Engineer: The target is protein GrpE from Propionibacteriales: MSENQPQEPLDPQGEELSEQTRQEIDEALAGAEAPVEGSVEEPADRVAELESLVAERTLDLQRLQAEYVNYKRRVDRDRQMAKQQGAEGIVRELMPVMDSIHMARQHDELTGVFKMVADELGKLAEKHGLVAFGEVGDEFDPNLHEALMQVPLPGATTTCVSQVMQRGYQMNERVLRPARVAVSDPDPDAAADPAKTEY

The starting minibinder is: HNSDILREILDRVGEIILRHEPSPAIARLARRVFSMLYGAARRVARRVGGEEGEELLAFLRSERVRRVFEKLDRAIAAGQ

Predicted complex (target, then binder):
């Protein structure tokens, strides 16, 4: 491949290399092209000079390699982030569909061909790391749940989910939508005297 | 591409519908779900734009997608 028509910096998909890095590459190439004839006096002195030059150019190449690795890592990270954000946006568009299927399941309407459709959607969601959460009895976690109201749950010893108005969704350990729930605070009578909660 | 997720879903769901004979009640539920998936895909196609968006829009206008809606509408009408 000829150097007389270099592309833009080494990674056309990401940020351009720094001007310093481009200048360092140009300097390294110029250094490699400048073999010096030996001194008129001693061949051993010329060999020592060339070995020193080779060592210097090797250090320059190692420095450039380190710069390229850092640049490439930054570009790869930005691409991964953009890909994940795009997938999350698509999954958010699917949440109303998943809510409709869940509602149909709760009303025993998930049968026949519709059940086959719902099952296939569930498989595809699982394939992409989508997980539903928010169940009655779950310990309340403000990172997962949005409490809309209090509804007592008899015998509760911790703050827990007592009703689920809308399930939450998490994708690859990122919460895309919190579960919208009712919570129950601990029952003071249950905590103070367990024998009194016996019915 | 991320838009391929919605295309895969519509294609797989459409295949299930085309291969089976839903009752009118089931066809109404399936029609609602398929319509919601179609709408989601259309919104994503508009947001993404470019070649990716145009490919998704072309899929949404395909004969396969049209046949799914026609089959569901026919099944619903048969229960009238």
């Amino acid at each position: 491949m000829s150097e007389n028509q270099p592309q833009e910096p080494l990674d056309p998909q990401g940020e351009e290399l720094s001007e310093q890095t481009r200048q360092e590459i140009d300097e390294a190439l110029a250094g490699a092209e400048a073999p010096v004839e030996g001194s008129v006096e001693e061949p051993a002195d010329r060999v020592a000079e060339l070995e020193s030059l080779v060592a210097e150019r090797t250090l320059d190449l190692q420095r450039l390699q380190a710069e390229y690795v850092n640049y490439k890592r930054r570009v790869d990270r930005d691409r991964q982030m953009a890909k994940q954000q795009g997938a999350e946006g698509i999954v958010r568009e699917l949440m109303p569909v998943m809510d409709s299927i869940h509602m149909a399941r709760q009303h025993d309407e998930l049968t026949g061909v519709f059940k086959m459709v719902a099952d296939e959607l569930g498989k595809l969601a699982e394939k992409h790391g989508l997980v539903a959460f928010g169940e009655v009895g779950d310990e309340f976690d403000p990172n997962l749940h949005e409490a809309l109201m209090q509804v007592p749950l008899p015998g509760a010893t911790t703050t827990c989910v007592s009703q689920v108005m809308q399930r939450g969704y998490q994708m690859n350990e990122r919460v895309l939508r919190p579960a919208r729930v009712a919570v129950s605070d601990p029952d003071p009578d249950a905590a103070a005297d367990p024998a009194k909660t016996e019915y | 591409h991320n838009s391929d997720i919605l295309r895969e879903i519509l294609d797989r769901v459409g295949e299930i519908i085309l291969r089976h004979e839903p009752s009118p009640a089931i066809a109404r539920l399936a029609r609602r779900v398929f319509s919601m998936l179609y709408g989601a895909a259309r919104r994503v196609a508009r947001r993404v734009g470019g070649e990716e968006g145009e490919e998704l829009l072309a899929f949404l206008r395909s004969e396969r997608v049209r046949r799914v809606f026609e089959k569901l509408d026919r099944a619903i009408a048969a229960g009238q």

Analyst: All structures and outcomes here are computed predictions, with no experimental confirmation.

Engineer: What does Arg7→Tyr + His20→Asn + Ala30→Ser do to the binder?

Analyst: Predicted binding is stronger, so this becomes the parent. Loop residue Asn20 rests against the target's Val113 and Met116, as histidine does. Position 7 has no consistent partner either way, and position 30 still only grazes target Phe114. The contacts don't explain the gain, and no mutation can be credited alone.

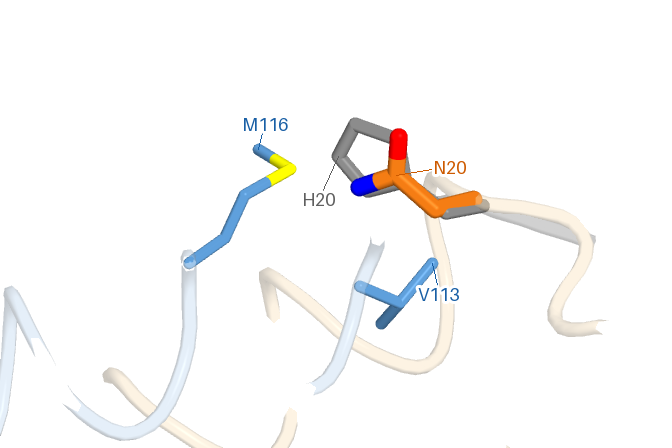
His20→Asn beside target Val113 and Met116, with the old side chain gray, the new one orange and target residues blue. Each close-up shows one of several predicted models, with close polar atoms joined by dashes; only those that persist from model to model count as bonds in the text.

Engineer: What about Arg12→Asp, in the binder's first helix?

Analyst: Computed binding goes down. Arginine forms a salt bridge with target Glu120 and touches target Leu124. Aspartate loses both and puts a negative charge near Glu120, so repulsion is a likely cost.

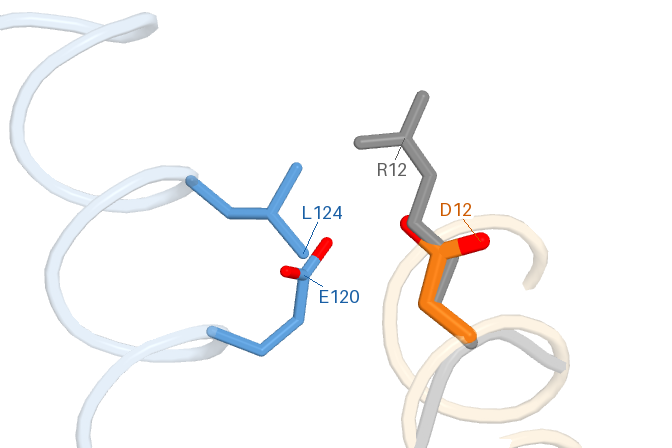
Arg12→Asp with target Glu120 and Leu124.

Engineer: And Val13→Ile + Glu21→Phe + Ala40→Tyr?

Analyst: That is far less likely to bind, by the model, which cannot place it reliably. In the parent, Val13 meets target Val117, Glu21 skims target Val113, and Ala40 lies against target Glu93. Larger side chains at 13 or 40 might crowd the interface, but the effects can't be separated.

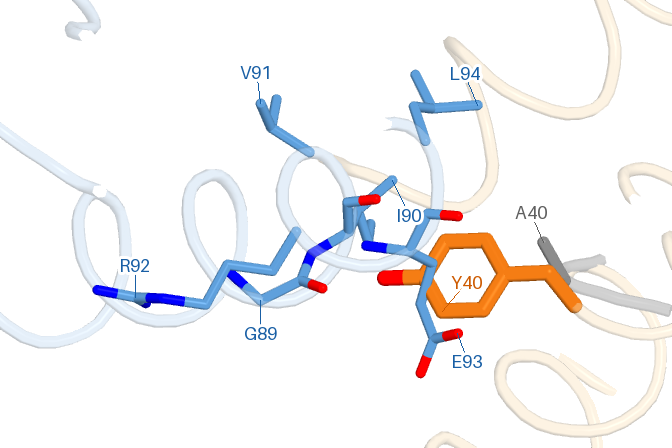
Ala40→Tyr laid onto the parent's pose, near target Gly89 through Leu94.

Engineer: How does Leu29→Phe fare, in the second helix?

Analyst: It underperforms badly in silico. Leucine sits against the target's Glu109 and Phe114, whereas phenylalanine yields no dependable complex. A rigid, bulky ring may not fit between those neighbors.

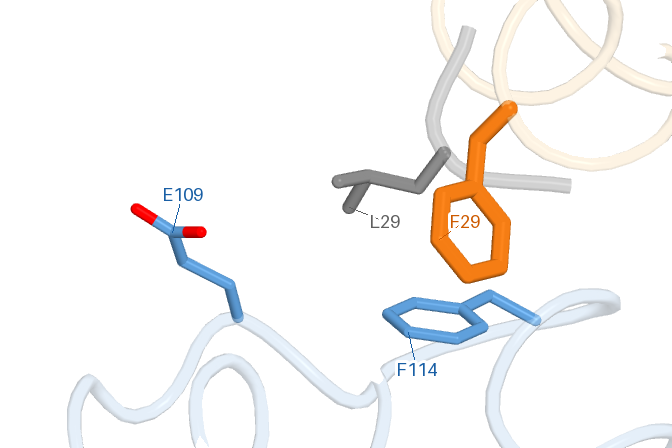
Leu29→Phe with target Glu109 and Phe114.

Engineer: What happens with Ile16→Tyr?

Analyst: Predicted binding is much weaker, and the binder's placement becomes uncertain. From the first helix, isoleucine covers the target's Met116, Val117 and Glu120. That patch probably suits a compact hydrophobic group better than a long aromatic one with a polar tip.

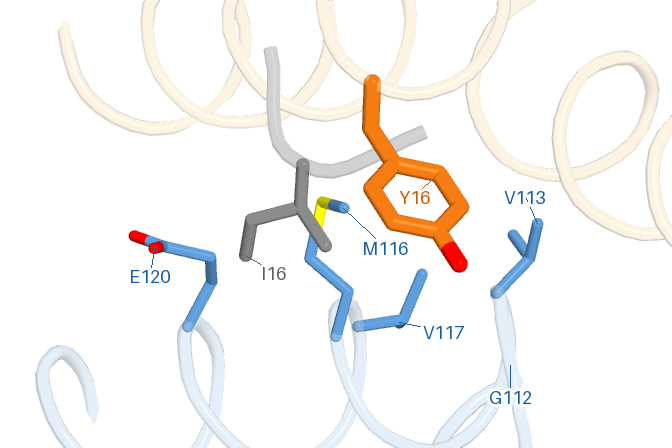
Ile16→Tyr near target Val113, Met116, Val117 and Glu120.

Engineer: And Asn2→Trp, at the binder's N-terminus?

Analyst: It is less likely to bind, by the model. Asparagine touches target Ala87 and Ile90, while tryptophan touches Gly86 and Ile90. Further along, binder Ile9 loses target Leu94 and binder Arg12 loses target Leu124, suggesting that the large ring nudges the first helix.

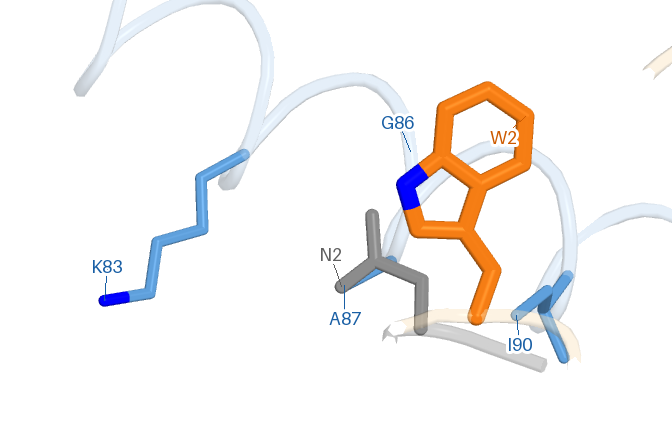
Asn2→Trp near target Lys83, Gly86, Ala87 and Ile90.

Engineer: What does Arg12→Ser give?

Analyst: Computed binding goes up, and this is the new parent. Serine still touches target Glu120 but gives up the salt bridge and the Leu124 contact. Binder Glu8 trades target Leu124 for a hydrogen bond to His128, and binder Arg47 gains one to the backbone of target Gly89. A small neutral residue may let the helices settle without aspartate's repulsion.

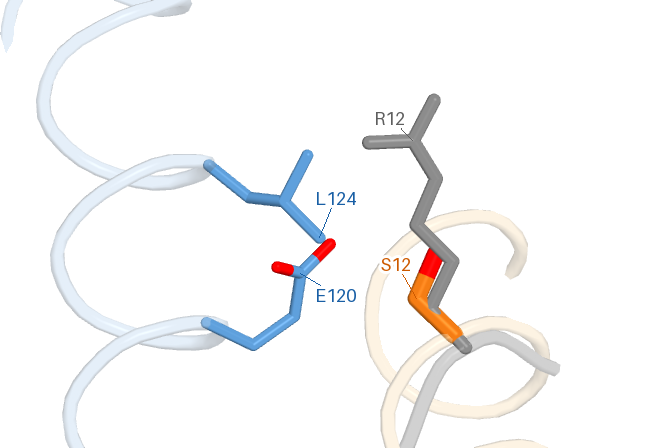
Arg12→Ser with target Glu120 and Leu124.

Engineer: How about Leu6→Ile?

Analyst: Predicted binding is about the same, so Leu6 stays. At this first-helix position, leucine reaches target Ile90 and Leu94, and isoleucine only Leu94. Binder Arg43 also settles against target Glu93. Either hydrophobic shape appears acceptable.

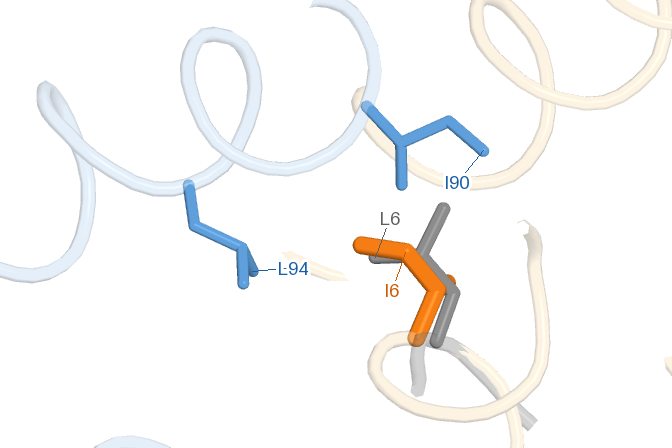
Leu6→Ile with target Ile90 and Leu94.

Engineer: And Pro22→Ile, in the loop between the helices?

Analyst: Computed binding holds level, and the parent keeps proline. Both residues lean on target Val113, though binder Ile16 slips off target Val117 in the variant. A nonpolar contact seems to serve here even without proline's rigidity.

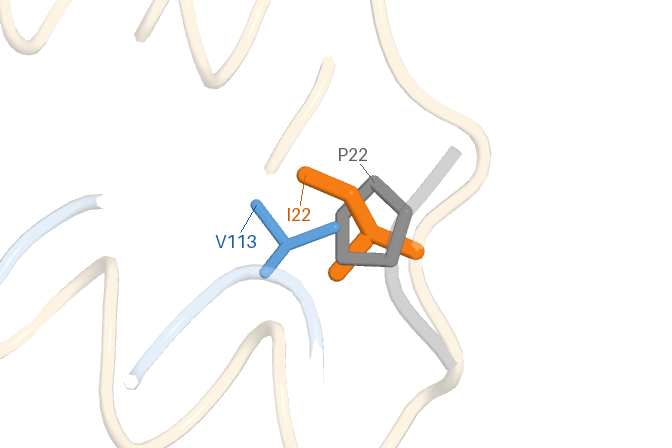
Pro22→Ile with target Val113.

Engineer: What comes of Arg32→Tyr?

Analyst: It underperforms the parent in silico. Arginine, on the second helix, hydrogen-bonds to target Ser100, which tyrosine merely brushes. The binder's Asn2, Ile5 and Leu29 also lose the target's Ala87, Leu94 and Glu109, respectively. Arginine's flexible polar reach may help hold the binder in register.

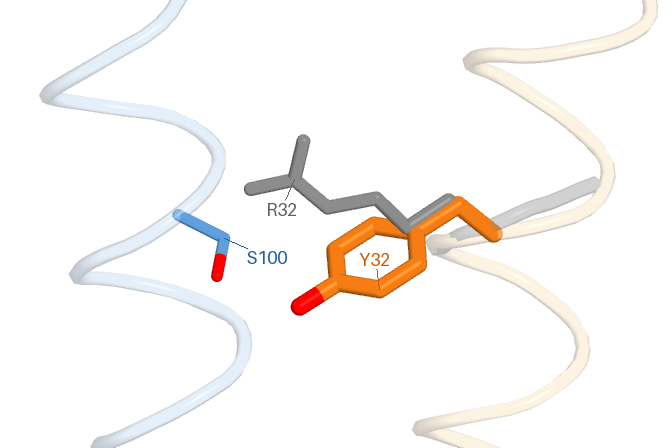
Arg32→Tyr with target Ser100.

Engineer: What about Leu37→Met, in the same helix?

Analyst: Computed binding goes down sharply. Leucine spans target Val97 and Leu121, while methionine keeps only Val97. Binder Glu8 regains target Leu124, but binder Ile5 and Ile9 both leave target Leu94, and binder Leu29 leaves target Glu109. Both side chains are hydrophobic, so leucine's branched shape is probably what matters.

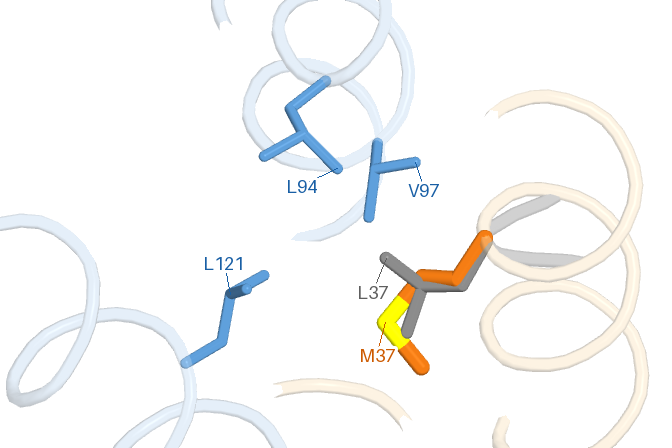
Leu37→Met with target Leu94, Val97 and Leu121.

Engineer: And Glu8→Ser + Ile9→Val + Met36→Leu?

Analyst: Predicted binding is far weaker, with no trustworthy arrangement of the chains. In the parent, Glu8 forms a salt bridge with target Lys127 and a hydrogen bond with His128. Ile9 nestles among target Leu94, Leu121 and Leu124, and Met36 lies across target Pro96, Val97 and Ser100. Shorter side chains could fall short of these partners, though none is tested alone.

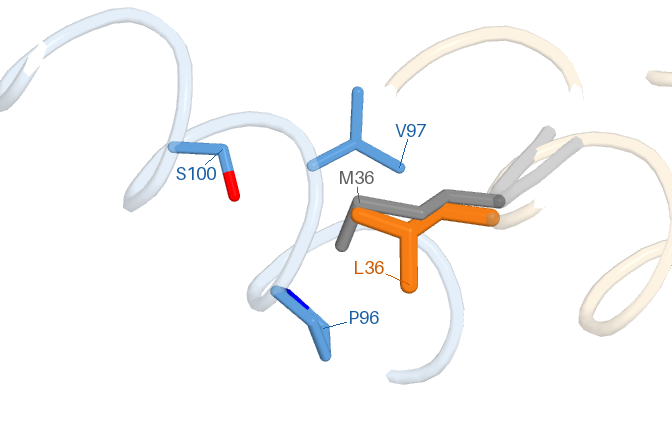
Met36→Leu with target Pro96, Val97 and Ser100.

Engineer: How does Leu29→Gln do?

Analyst: It outperforms the parent in silico and replaces it. Glutamine keeps the contact with target Phe114 and hydrogen-bonds to target Glu109, which leucine only touches. Binder Ile16 loses target Val117. The site is part nonpolar and part charged, which plausibly favors a slim chain with an amide tip over leucine or phenylalanine.

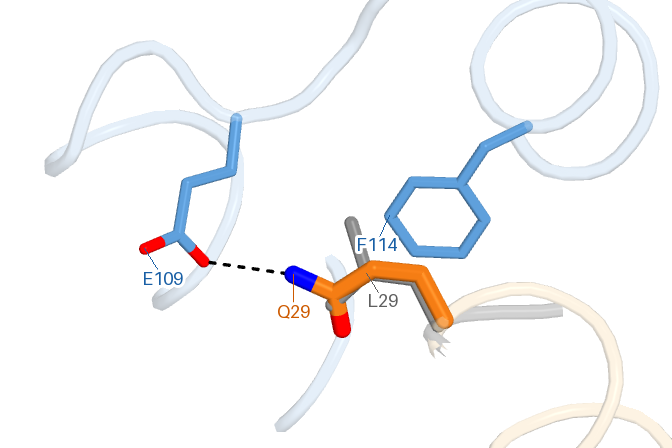
Leu29→Gln with target Glu109 and Phe114.

Engineer: What about Ser3→Trp + Glu8→His + Gln29→Met?

Analyst: That is much less likely to bind, by the model. Trp3, like serine, hardly reaches target Ile90. His8 loses the links to target Lys127 and His128 and just grazes Leu124. Met29 touches target Glu109 and Phe114 without the hydrogen bond. The binder's Met36, Val44 and Arg47 also lose the target's Ser100, Glu93 and Gly89, respectively. Lost polar pairing is a plausible cause, but no single mutation can be blamed.

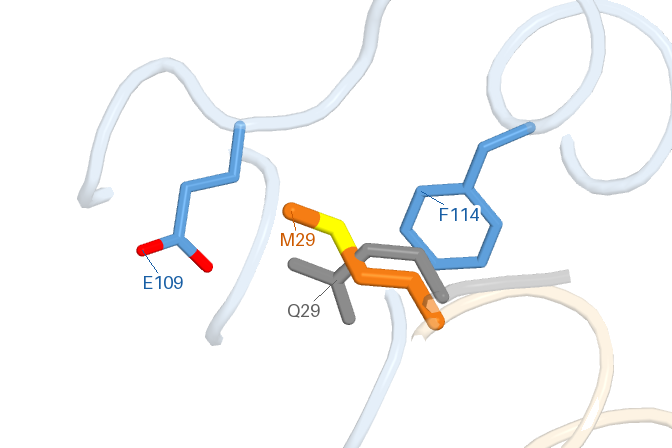
Gln29→Met with target Glu109 and Phe114.

Engineer: And Asn2→Pro?

Analyst: Predicted binding is essentially unchanged, so Asn2 stays. Proline keeps target Ala87 and adds Ile90, to no evident benefit. This end seems to tolerate a compact residue better than tryptophan.

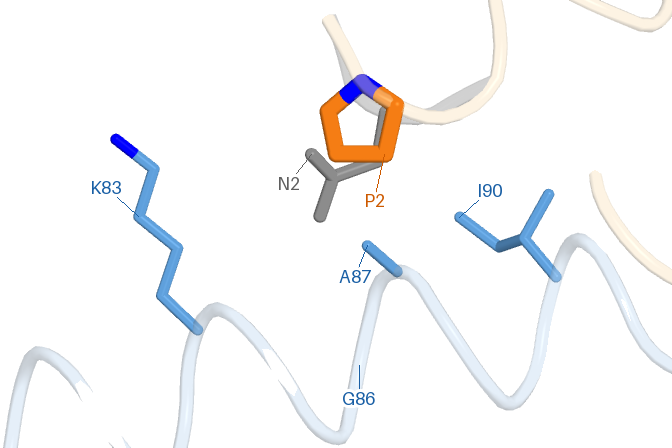
Asn2→Pro near target Lys83, Gly86, Ala87 and Ile90.

Engineer: Which design comes out best?

Analyst: The one carrying Arg7→Tyr + Arg12→Ser + His20→Asn + Leu29→Gln + Ala30→Ser. Its modelled interface is confident, and its predicted binding is far stronger than at the start. Its sequence is: HNSDILYEILDSVGEIILRNEPSPAIARQSRRVFSMLYGAARRVARRVGGEEGEELLAFLRSERVRRVFEKLDRAIAAGQ

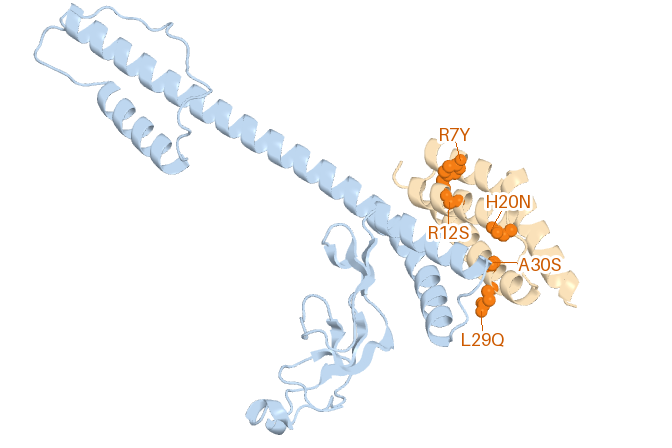
The final complex, with the target pale blue, the binder pale orange and side chains that differ from the start as orange spheres.

Engineer: So what does this target want from a binder?

Analyst: The predictions favor two helices laying aliphatic side chains over the target's hydrophobic surface, including Ile90, Leu94, Val97, Phe114, Val117, Leu121 and Leu124. The binder's Ile5, Leu6, Ile9, Val13, Ile16, Ile26, Val33, Met36 and Leu37 carry much of that interface, with the clearest evidence for isoleucine at 16 and leucine at 37.

Around that core, they favor polar partners: binder Glu8 for target Lys127 and His128, Gln29 for target Glu109, and Arg32 for target Ser100. Binder Arg43 and Arg47 pair with target Glu93, though neither is varied. Position 12 does best with small, neutral serine, while 6 and 22 accept isoleucine.

The predictions disfavor a negative charge at 12 beside target Glu120, methionine at 37, and the bulky aromatics tried at 2, 16, 29 and 32.